# Minibinder mutations against a Rhodospirillales glycerophosphodiester phosphodiesterase

The target is a glycerophosphodiester phosphodiesterase from Rhodospirillales.

Target sequence: MTRIVCHRGACRLAPENTLASARKAVAEGGDIIELDIRDSSDGVPYVIHDALLDRTTNGRGYIAETDSAVLDTLDAGSWFAADHVGEPVPRLAHFLRTMREEAGFYLEFKHSDPVVVGDILTRLDLRDQVFTYSESAVQRAAIAEALPWIKRMVNWRDIEDCATARAQGYQIIEFHAPDVSSERLAAARGNDLEIMIYTPLQDEGVFAAAISEKVEYMNTDYPAAVKQIRDRKP

Starting binder: MSEEEKRRRQREIIEELIREQREKAKTSPHRENLQRSVRVAEEILENFDNMDEEQLSTLEAILEQADIRLGIPIPEEIYELLRVH

A model of the two together, with the target as the first chain:
């Protein structure tokens, strides 16, 4: 059964990368919550996409230059809607502990110490409930070195081919929808890779194809739409 | 279309999306936040041909926010440029 991965939670219905968004994602039928990780100046991992605080909080400047005491005072919800005033920028540990009984997690390392994140995952008994990715090759190498037990994803655009992805120890390959072809899906299967498809669009043709091809993951901003299609295919 | 022509077209489309965001921000209850995002996007666009991964990721997020909050959809040819994770 294709699992529904919720991009930054239910980011069209609640402020991205917050507990409100995560709860909405589960209510919409999501199976896995995708979240972005960045460290504060004092090394505490938070759930936030941008290096800058400006877009999704009432703060300004770089998170990497802001300590956790300041970050804990910020509002990450009012930019989205008045209903969400006071929604915090979550500490990673708090986010995971709150949601671990309801969803799996796709952990995207924007810039974070994998040793610190791995300790959190071990302490919360989440080793078998997560997979990871980073756009940064340096971060991907650091994750592999620090966390040899962790399930790792790579994007098709980051790697030469599926055989290389398998040889480098990746378990999941993600294709953006325009990159999908019968040959590439067969190559992923032939190399024992799980397949994730991503589209930022509410493209029901892509959702239906992902379900029909029985890919392991559909990464989406529209979890309810994917669920409706999955429920129609008995 | 050459890679240079494709890149120039993509820049023009993004500039138009940001102009639309700036205009809609003037009457939004979220005006201050939207104006900050527009300024960040404009700064990134000054370096469009040489954006690093963080700049591209931030620009993507700003365009997604405008779609979500202002109903300014992202055209498919822009999604070919973007790496949304």
């Amino acid at each position: 059964m294709t699992r529904i991965v919720c991009h930054r939670g239910a980011c069209r219905l609640a402020p991205e990368n917050t507990l409100a968004s995560a709860r909405k994602a589960v209510a919409e039928g999501g199976d896995i919550i995708e979240l972005d990780i960045r460290d504060s100046s004092d090394g505490v991992p938070y759930v936030i996409h941008d290096a800058l605080l400006d877009r999704t909080t009432n703060g300004r400047g770089y998170i990497a230059e802001t300590d956790s005491a300041v970050l804990d005072t910020l509002d990450a919800g009012s930019w989205f809607a008045a209903d969400h005033v006071g929604e915090p920028v979550p500490r990673l540990a708090h986010f995971l502990r709150t949601m671990r009984e309801e969803a799996g997690f796709y952990l995207e390392f924007k810039h974070s110490d994998p040793v610190v994140v791995g300790d959190i995952l071990t302490r919360l008994d989440l080793r078998d409930q997560v997979f990871t990715y980073s756009e940064s090759a340096v971060q991907r190498a650091a994750i592999a070195e620090a966390l040899p037990w962790i399930k790792r994803m790579v994007n098709w655009r980051d790697i030469e081919d599926c055989a290389t992805a398998r040889a480098q120890g990746y378990q999941i390959i993600e294709f953006h929808a325009p990159d999908v072809s019968s040959e590439r899906l067969a190559a992923a299967r032939g190399n024992d890779l799980e397949i994730m498809i991503y589209t930022p669009l509410q493209d029901e043709g892509v959702f239906a194809a992902a379900i029909s091809e029985k890919v392991e993951y559909m990464n989406t901003d529209y979890p309810a739409a994917v669920k409706q299609i999955r429920d129609r295919k008995p | 279309m050459s890679e240079e022509e494709k890149r120039r077209r993509q820049r023009e489309i993004i500039e138009e999306l940001i102009r639309e965001q700036r205009e809609k921000a003037k009457t939004s209850p979220h005006r201050e936040n939207l104006q900050r995002s527009v300024r960040v996007a404009e700064e990134i666009l000054e370096n469009f041909d040489n954006m690093d991964e963080e700049q591209l990721s931030t620009l993507e997020a700003i365009l997604e926010q405008a779609d979500i909050r202002l109903g300014i959809p992202i055209p498919e040819e822009i999604y070919e440029l973007l790496r949304v994770h």

All structures and outcomes here are computed predictions, and none comes from an experiment.

## N to F at position 33, A to S at position 61

Changing N to F at position 33 and A to S at position 61 sharply decreases predicted affinity. In the starting binder, N33 hydrogen-bonds to the backbone of target D54 and R55, and A61 rests against R55. The variant has no reliable pose, so neither mutation can be singled out.

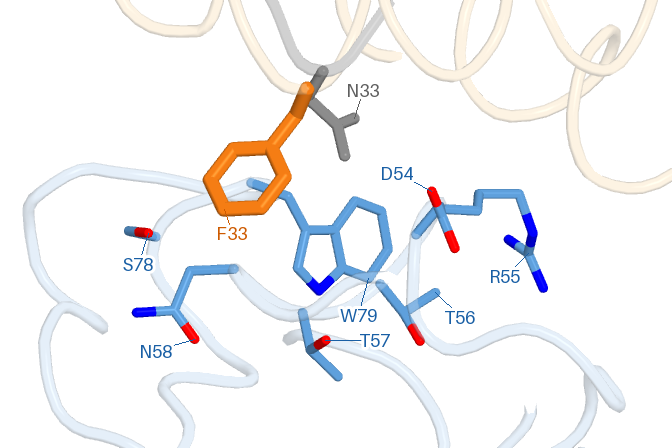
N to F at position 33 near target D54, R55 and W79, with the old side chain gray, the new one orange and target residues blue. Here and below, any dashes link polar atoms that lie close in one sampled model; the description keeps to bonds found in a majority of the models.

## R to Y at position 36, R to W at position 69

With R to Y at position 36 and R to W at position 69, the variant underperforms badly in silico and cannot be placed confidently. The arginines donate hydrogen bonds to the target backbone, R36 at D54 and T57, and R69 at F80. Rigid aromatic rings may be unable to reproduce that reach.

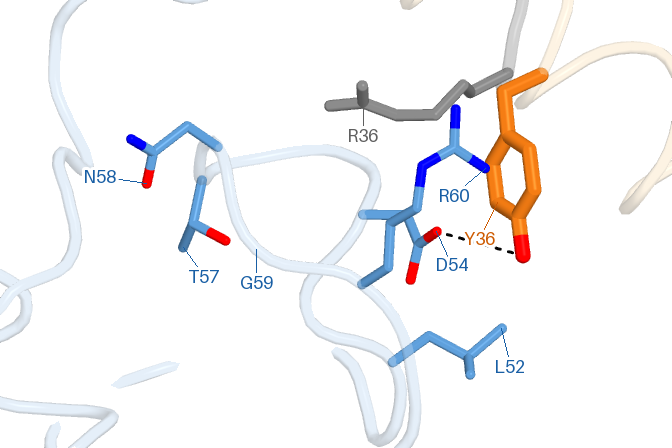
R to Y at position 36, with target D54, T57 and R60.

## V to I at position 40

Predicted affinity increases with V to I at position 40. Valine in this second-helix position touches target L52, while isoleucine also reaches D54, suggesting that the extra carbon fills spare room. Nearby, binder N33 trades its backbone bond to target R55 for one to T57 and gains contact with W79. This becomes the working design.

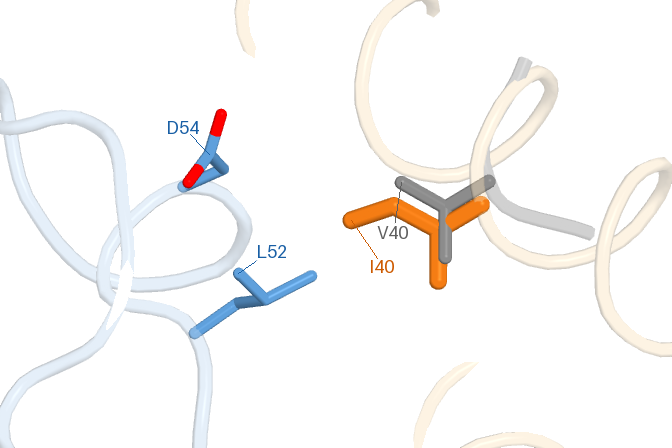
V to I at position 40, beside target L52 and D54.

## N to F at position 33, H to K at position 85

The variant combining N to F at position 33 with H to K at position 85 underperforms the working design in silico. F33 lies against target N58 and W79 but gives up asparagine's backbone bonds. At the binder's C-terminus, K85 replaces histidine's hydrogen bonds to target E108 and E174 with salt bridges. These look favorable, yet the pair is a net loss and is dropped.

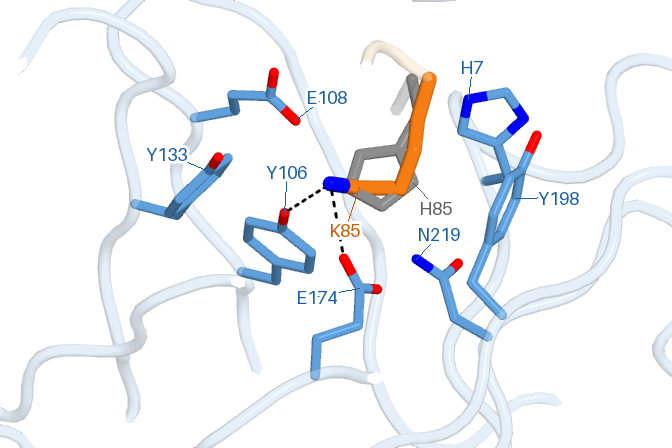
H to K at position 85, among target Y106, E108, E174 and Y198.

## R to N at position 36, Q to W at position 65

R to N at position 36, together with Q to W at position 65, decreases predicted affinity. The shorter N36 hydrogen-bonds to target R60 instead of the T57 and G59 backbone. W65 keeps glutamine's contact with target W79 but loses R55, and binder R69 also leaves W79. A new salt bridge from binder R39 to target D54 apparently does not compensate.

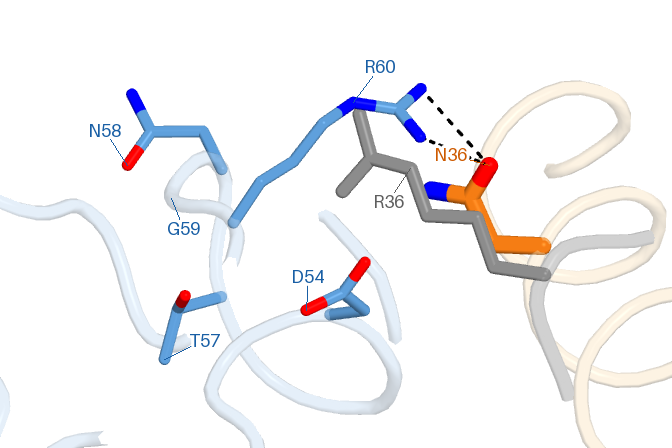
R to N at position 36, with target T57, G59 and R60.

## Q to R at position 65, H to R at position 85

Predicted affinity falls steeply with Q to R at position 65 and H to R at position 85, and no dependable pose emerges. Q65 sits against target R55, where another positive charge could be repelled. H85 nestles among target Y106, E108, E174 and Y198, a site that may be too tight for arginine.

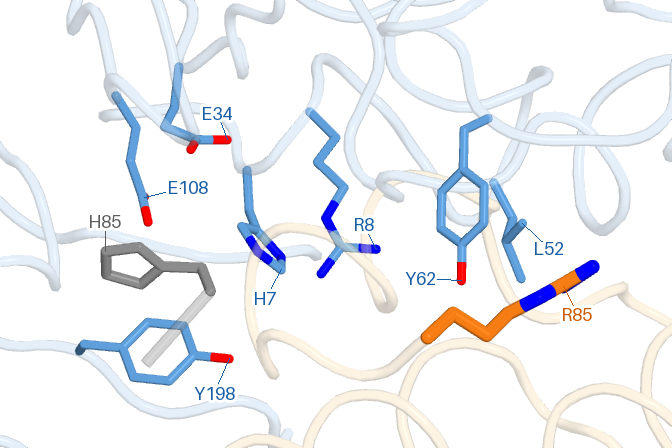
H to R at position 85, overlaid on the earlier design's pose near target H7, E108 and Y198.

## I to R at position 68

On its own, I to R at position 68 underperforms in silico. Isoleucine in the third helix covers target C11 and R12, whereas arginine touches only R12. The salt bridge from binder D67 to R12 also disappears. A plausible reading is that this spot prefers a nonpolar group to a like charge, and I68 stays.

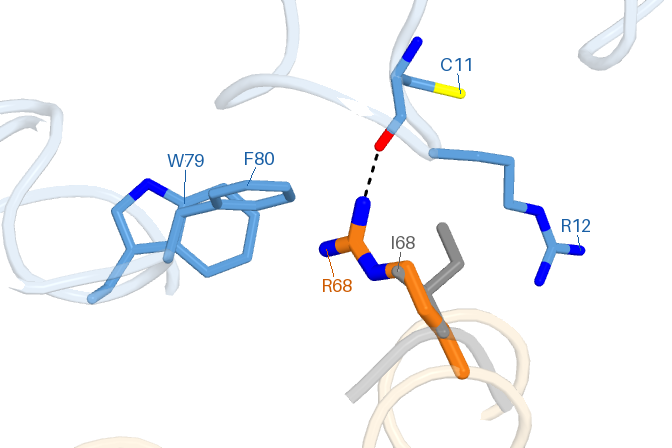
I to R at position 68, beside target C11 and R12.

## H to Q at position 30, E to N at position 80

Mutating H to Q at position 30 and E to N at position 80 increases predicted affinity. In a binder loop, Q30 gives up histidine's bond to the target S78 backbone but lies against F80 as well as W79. In the fourth helix, E80 only grazes target R157, and N80 grazes R157 and P178. Better coverage of the aromatic pair may help, though the credit cannot be divided. Both mutations join the working design.

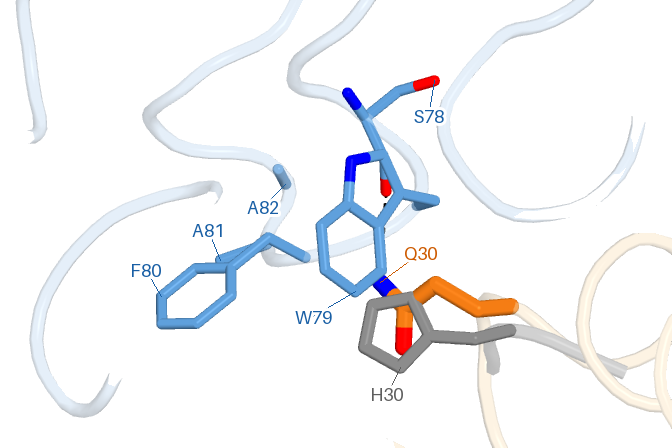
H to Q at position 30, with target S78, W79 and F80.

## I to V at position 68, R to Q at position 83

A large decrease in predicted affinity follows I to V at position 68 and R to Q at position 83, with no trustworthy pose. Valine might cover target C11 and R12 less well than isoleucine. Binder R83 only brushes target R157 and H176 in the working design, so its contacts offer little explanation.

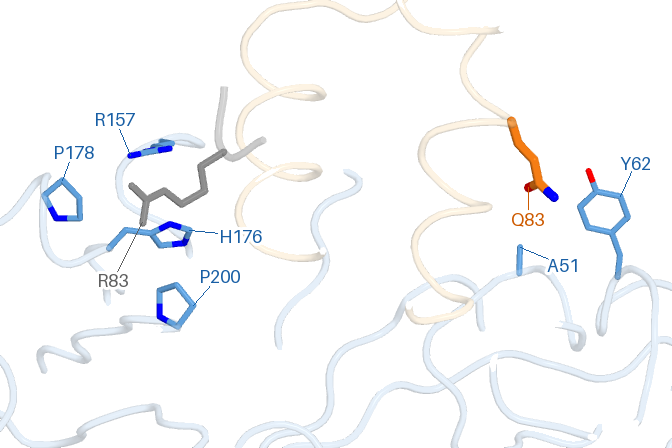
R to Q at position 83, overlaid on the earlier design's pose near target R157 and H176.

## R to Y at position 36, R to K at position 69

Pairing R to Y at position 36 with R to K at position 69 greatly decreases predicted affinity and leaves the pose unresolved. Lysine keeps the charge of R69 but lacks the flat guanidinium group that may suit target W79 and F80. Tyrosine again removes the arginine that bonds to the target D54 and T57 backbone. Y36 is a recurring suspect, but is never tested alone.

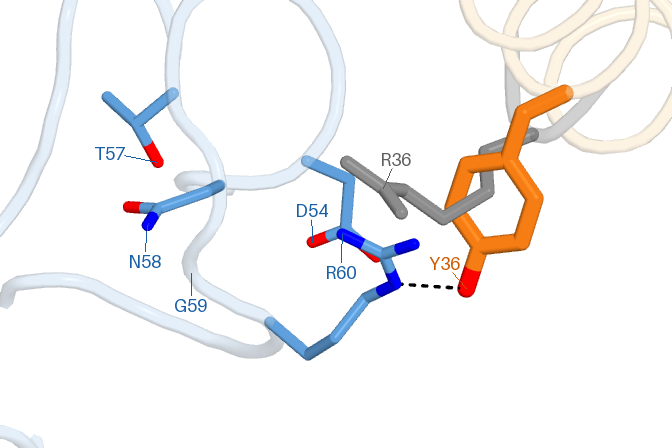
R to Y at position 36, near target D54, T57 and R60.

## R to Q at position 83

Taken alone, R to Q at position 83 underperforms by a wide margin in silico, again without a confident placement. It could therefore account for the earlier loss alongside V68. The faint contacts of R83 do not explain this, although its salt bridge to target D158 in the starting complex suggests that the charge matters.

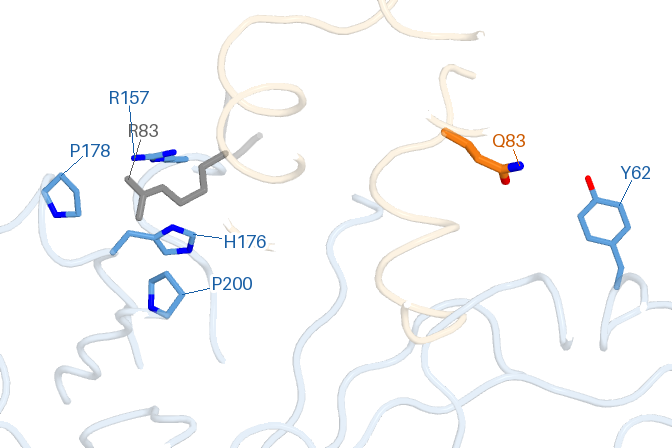
R to Q at position 83, overlaid on the earlier design's pose with target R157, H176 and P178.

## N to F at position 33, E to Q at position 64

With N to F at position 33 and E to Q at position 64, the variant outperforms the working design in silico. F33 exchanges bonds to the target D54 and R55 backbone for packing against N58 and S78, while keeping W79. Q64 loses the salt bridge to target R8, and neighboring Q65 gains a hydrogen bond to target R55.

Both mutations are carried forward. F33 also appears in earlier losing variants, so its value may depend on its partners and background.

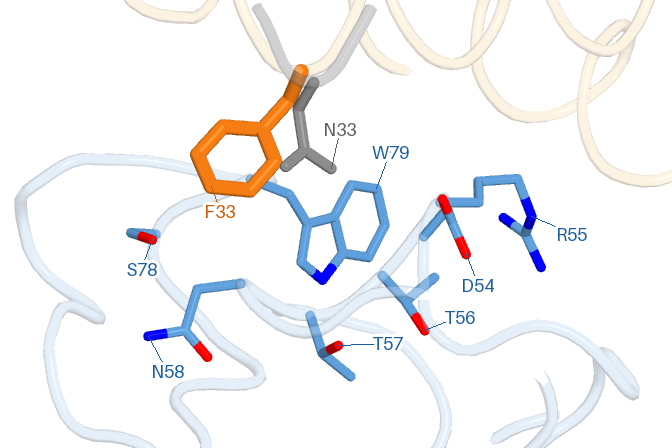
N to F at position 33, with target N58, S78 and W79.

## R to K at position 36, Q to T at position 64

Predicted affinity decreases with R to K at position 36 and Q to T at position 64. K36 retains backbone bonds to target D54 and T57 but loses G59 and the packing against R60, so charge alone may not replace arginine. Q64 lightly touches target H7, R8 and D221, whereas T64 makes no lasting contact. The bond from binder Q65 to target R55 also goes.

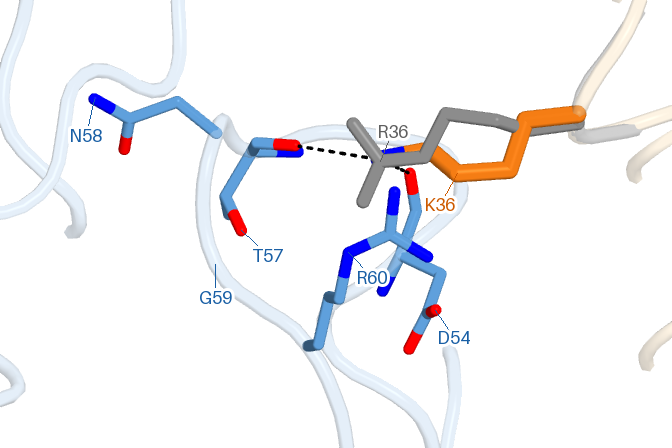
R to K at position 36, beside target D54, T57, G59 and R60.

## I to Q at position 68, R to W at position 69

The variant with I to Q at position 68 and R to W at position 69 underperforms heavily in silico. Q68 gains a bond to the target R12 backbone but loses C11, and W69 touches target F80 without arginine's backbone bond. Binder Q30 also loses target W79 and F80, and F33 loses S78, suggesting that the disturbance spreads across this patch.

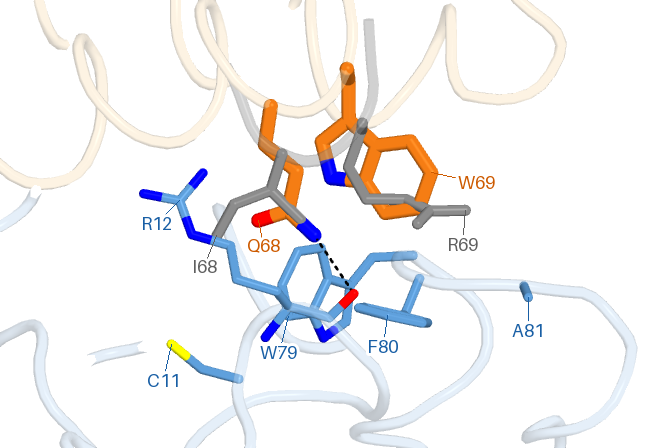
I to Q at position 68 and R to W at position 69, with target C11, R12, W79 and F80.

## D to K at position 67

D to K at position 67 is enough to decrease predicted affinity drastically. D67 forms a salt bridge with target R12, and reversing the charge probably turns attraction into repulsion. The variant yields no reliable pose in which to check this.

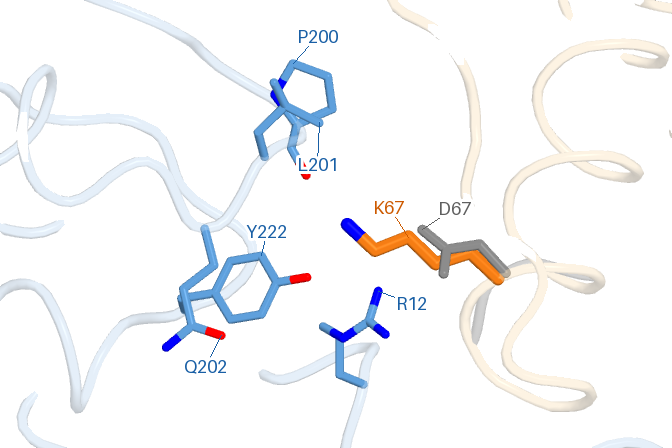
D to K at position 67, overlaid on the earlier design's pose near target R12, P200 and L201.

## A to K at position 61, D to G at position 67

Combining A to K at position 61 with D to G at position 67 brings a steep drop in predicted affinity and an uncertain pose. A61 sits lightly against target R8, H49, D50 and R55, where lysine may not fit. Glycine cannot pair with target R12 and may also weaken the third helix.

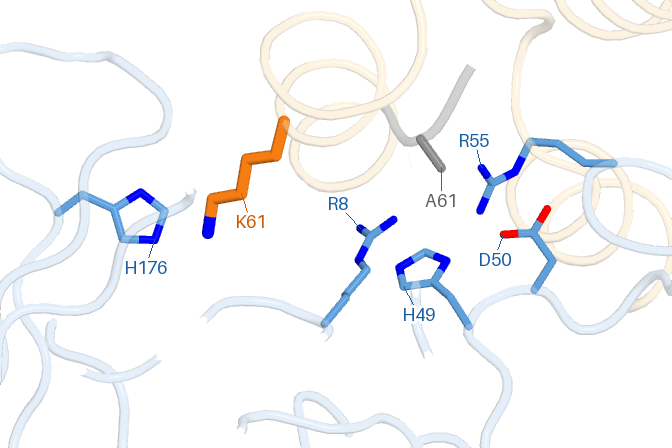
A to K at position 61, overlaid on the earlier design's pose among target R8, H49, D50 and R55.

## A to E at position 61, I to Y at position 68

Far lower predicted affinity results from A to E at position 61 and I to Y at position 68, and no pose is convincing. Glutamate could complement target R8 and R55, but would also approach D50. Tyrosine may crowd target C11 and R12, where isoleucine fits. The working design stays as it is.

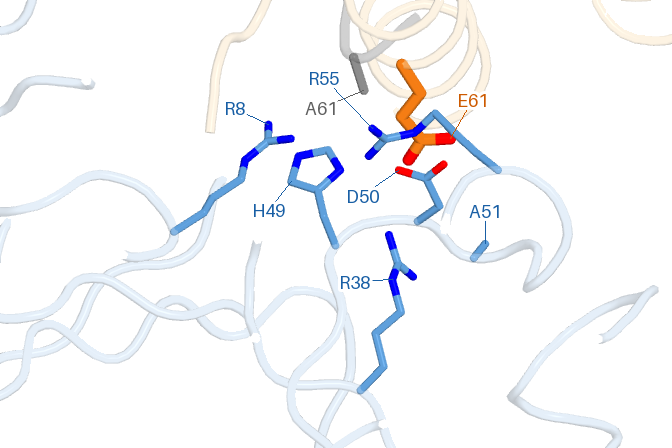
A to E at position 61, near target R8, D50 and R55.

## What the target wants from a binder

The best design carries Q30, F33, I40, Q64 and N80. It far outperforms the starting binder in silico and has a confidently predicted interface.

Final binder: MSEEEKRRRQREIIEELIREQREKAKTSPQREFLQRSVRIAEEILENFDNMDEEQLSTLEAILQQADIRLGIPIPEEIYNLLRVH

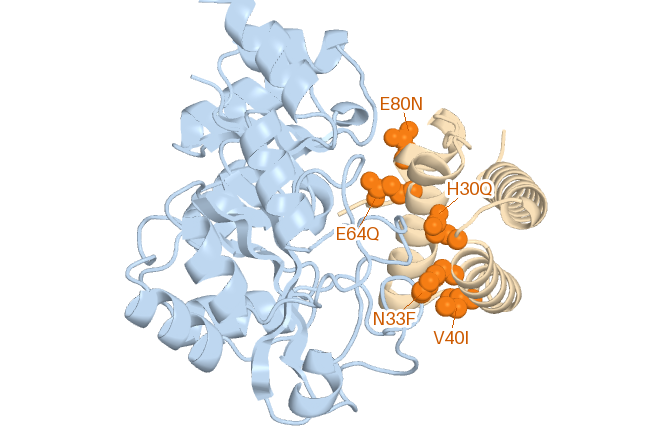
The final complex, with the target pale blue, the binder pale orange and side chains that differ from the start as orange spheres.

The predictions favor covering target W79 and F80 with binder Q30, F33, Q65 and R69, and using arginine at positions 36 and 69 to hydrogen-bond to exposed target backbone. Beside target C11 and R12, they favor an acid at position 67 and isoleucine at 68. Isoleucine at 40 is the only gain isolated to a single mutation, although it makes no steady contact in the final model.

At the C-terminal end, the predictions favor keeping R83, which pairs with target D158 in the final complex, and H85, which hydrogen-bonds to target E108 and E174. Binder E54, S57, Y79 and V84 also contact the target but are untested.

The clearest mutations to avoid, each tested alone, are lysine at 67, arginine at 68 and glutamine at 83. Every replacement of R36, A61, Q65, R69 or H85 also loses in silico, but always alongside another mutation, so those preferences are less certain.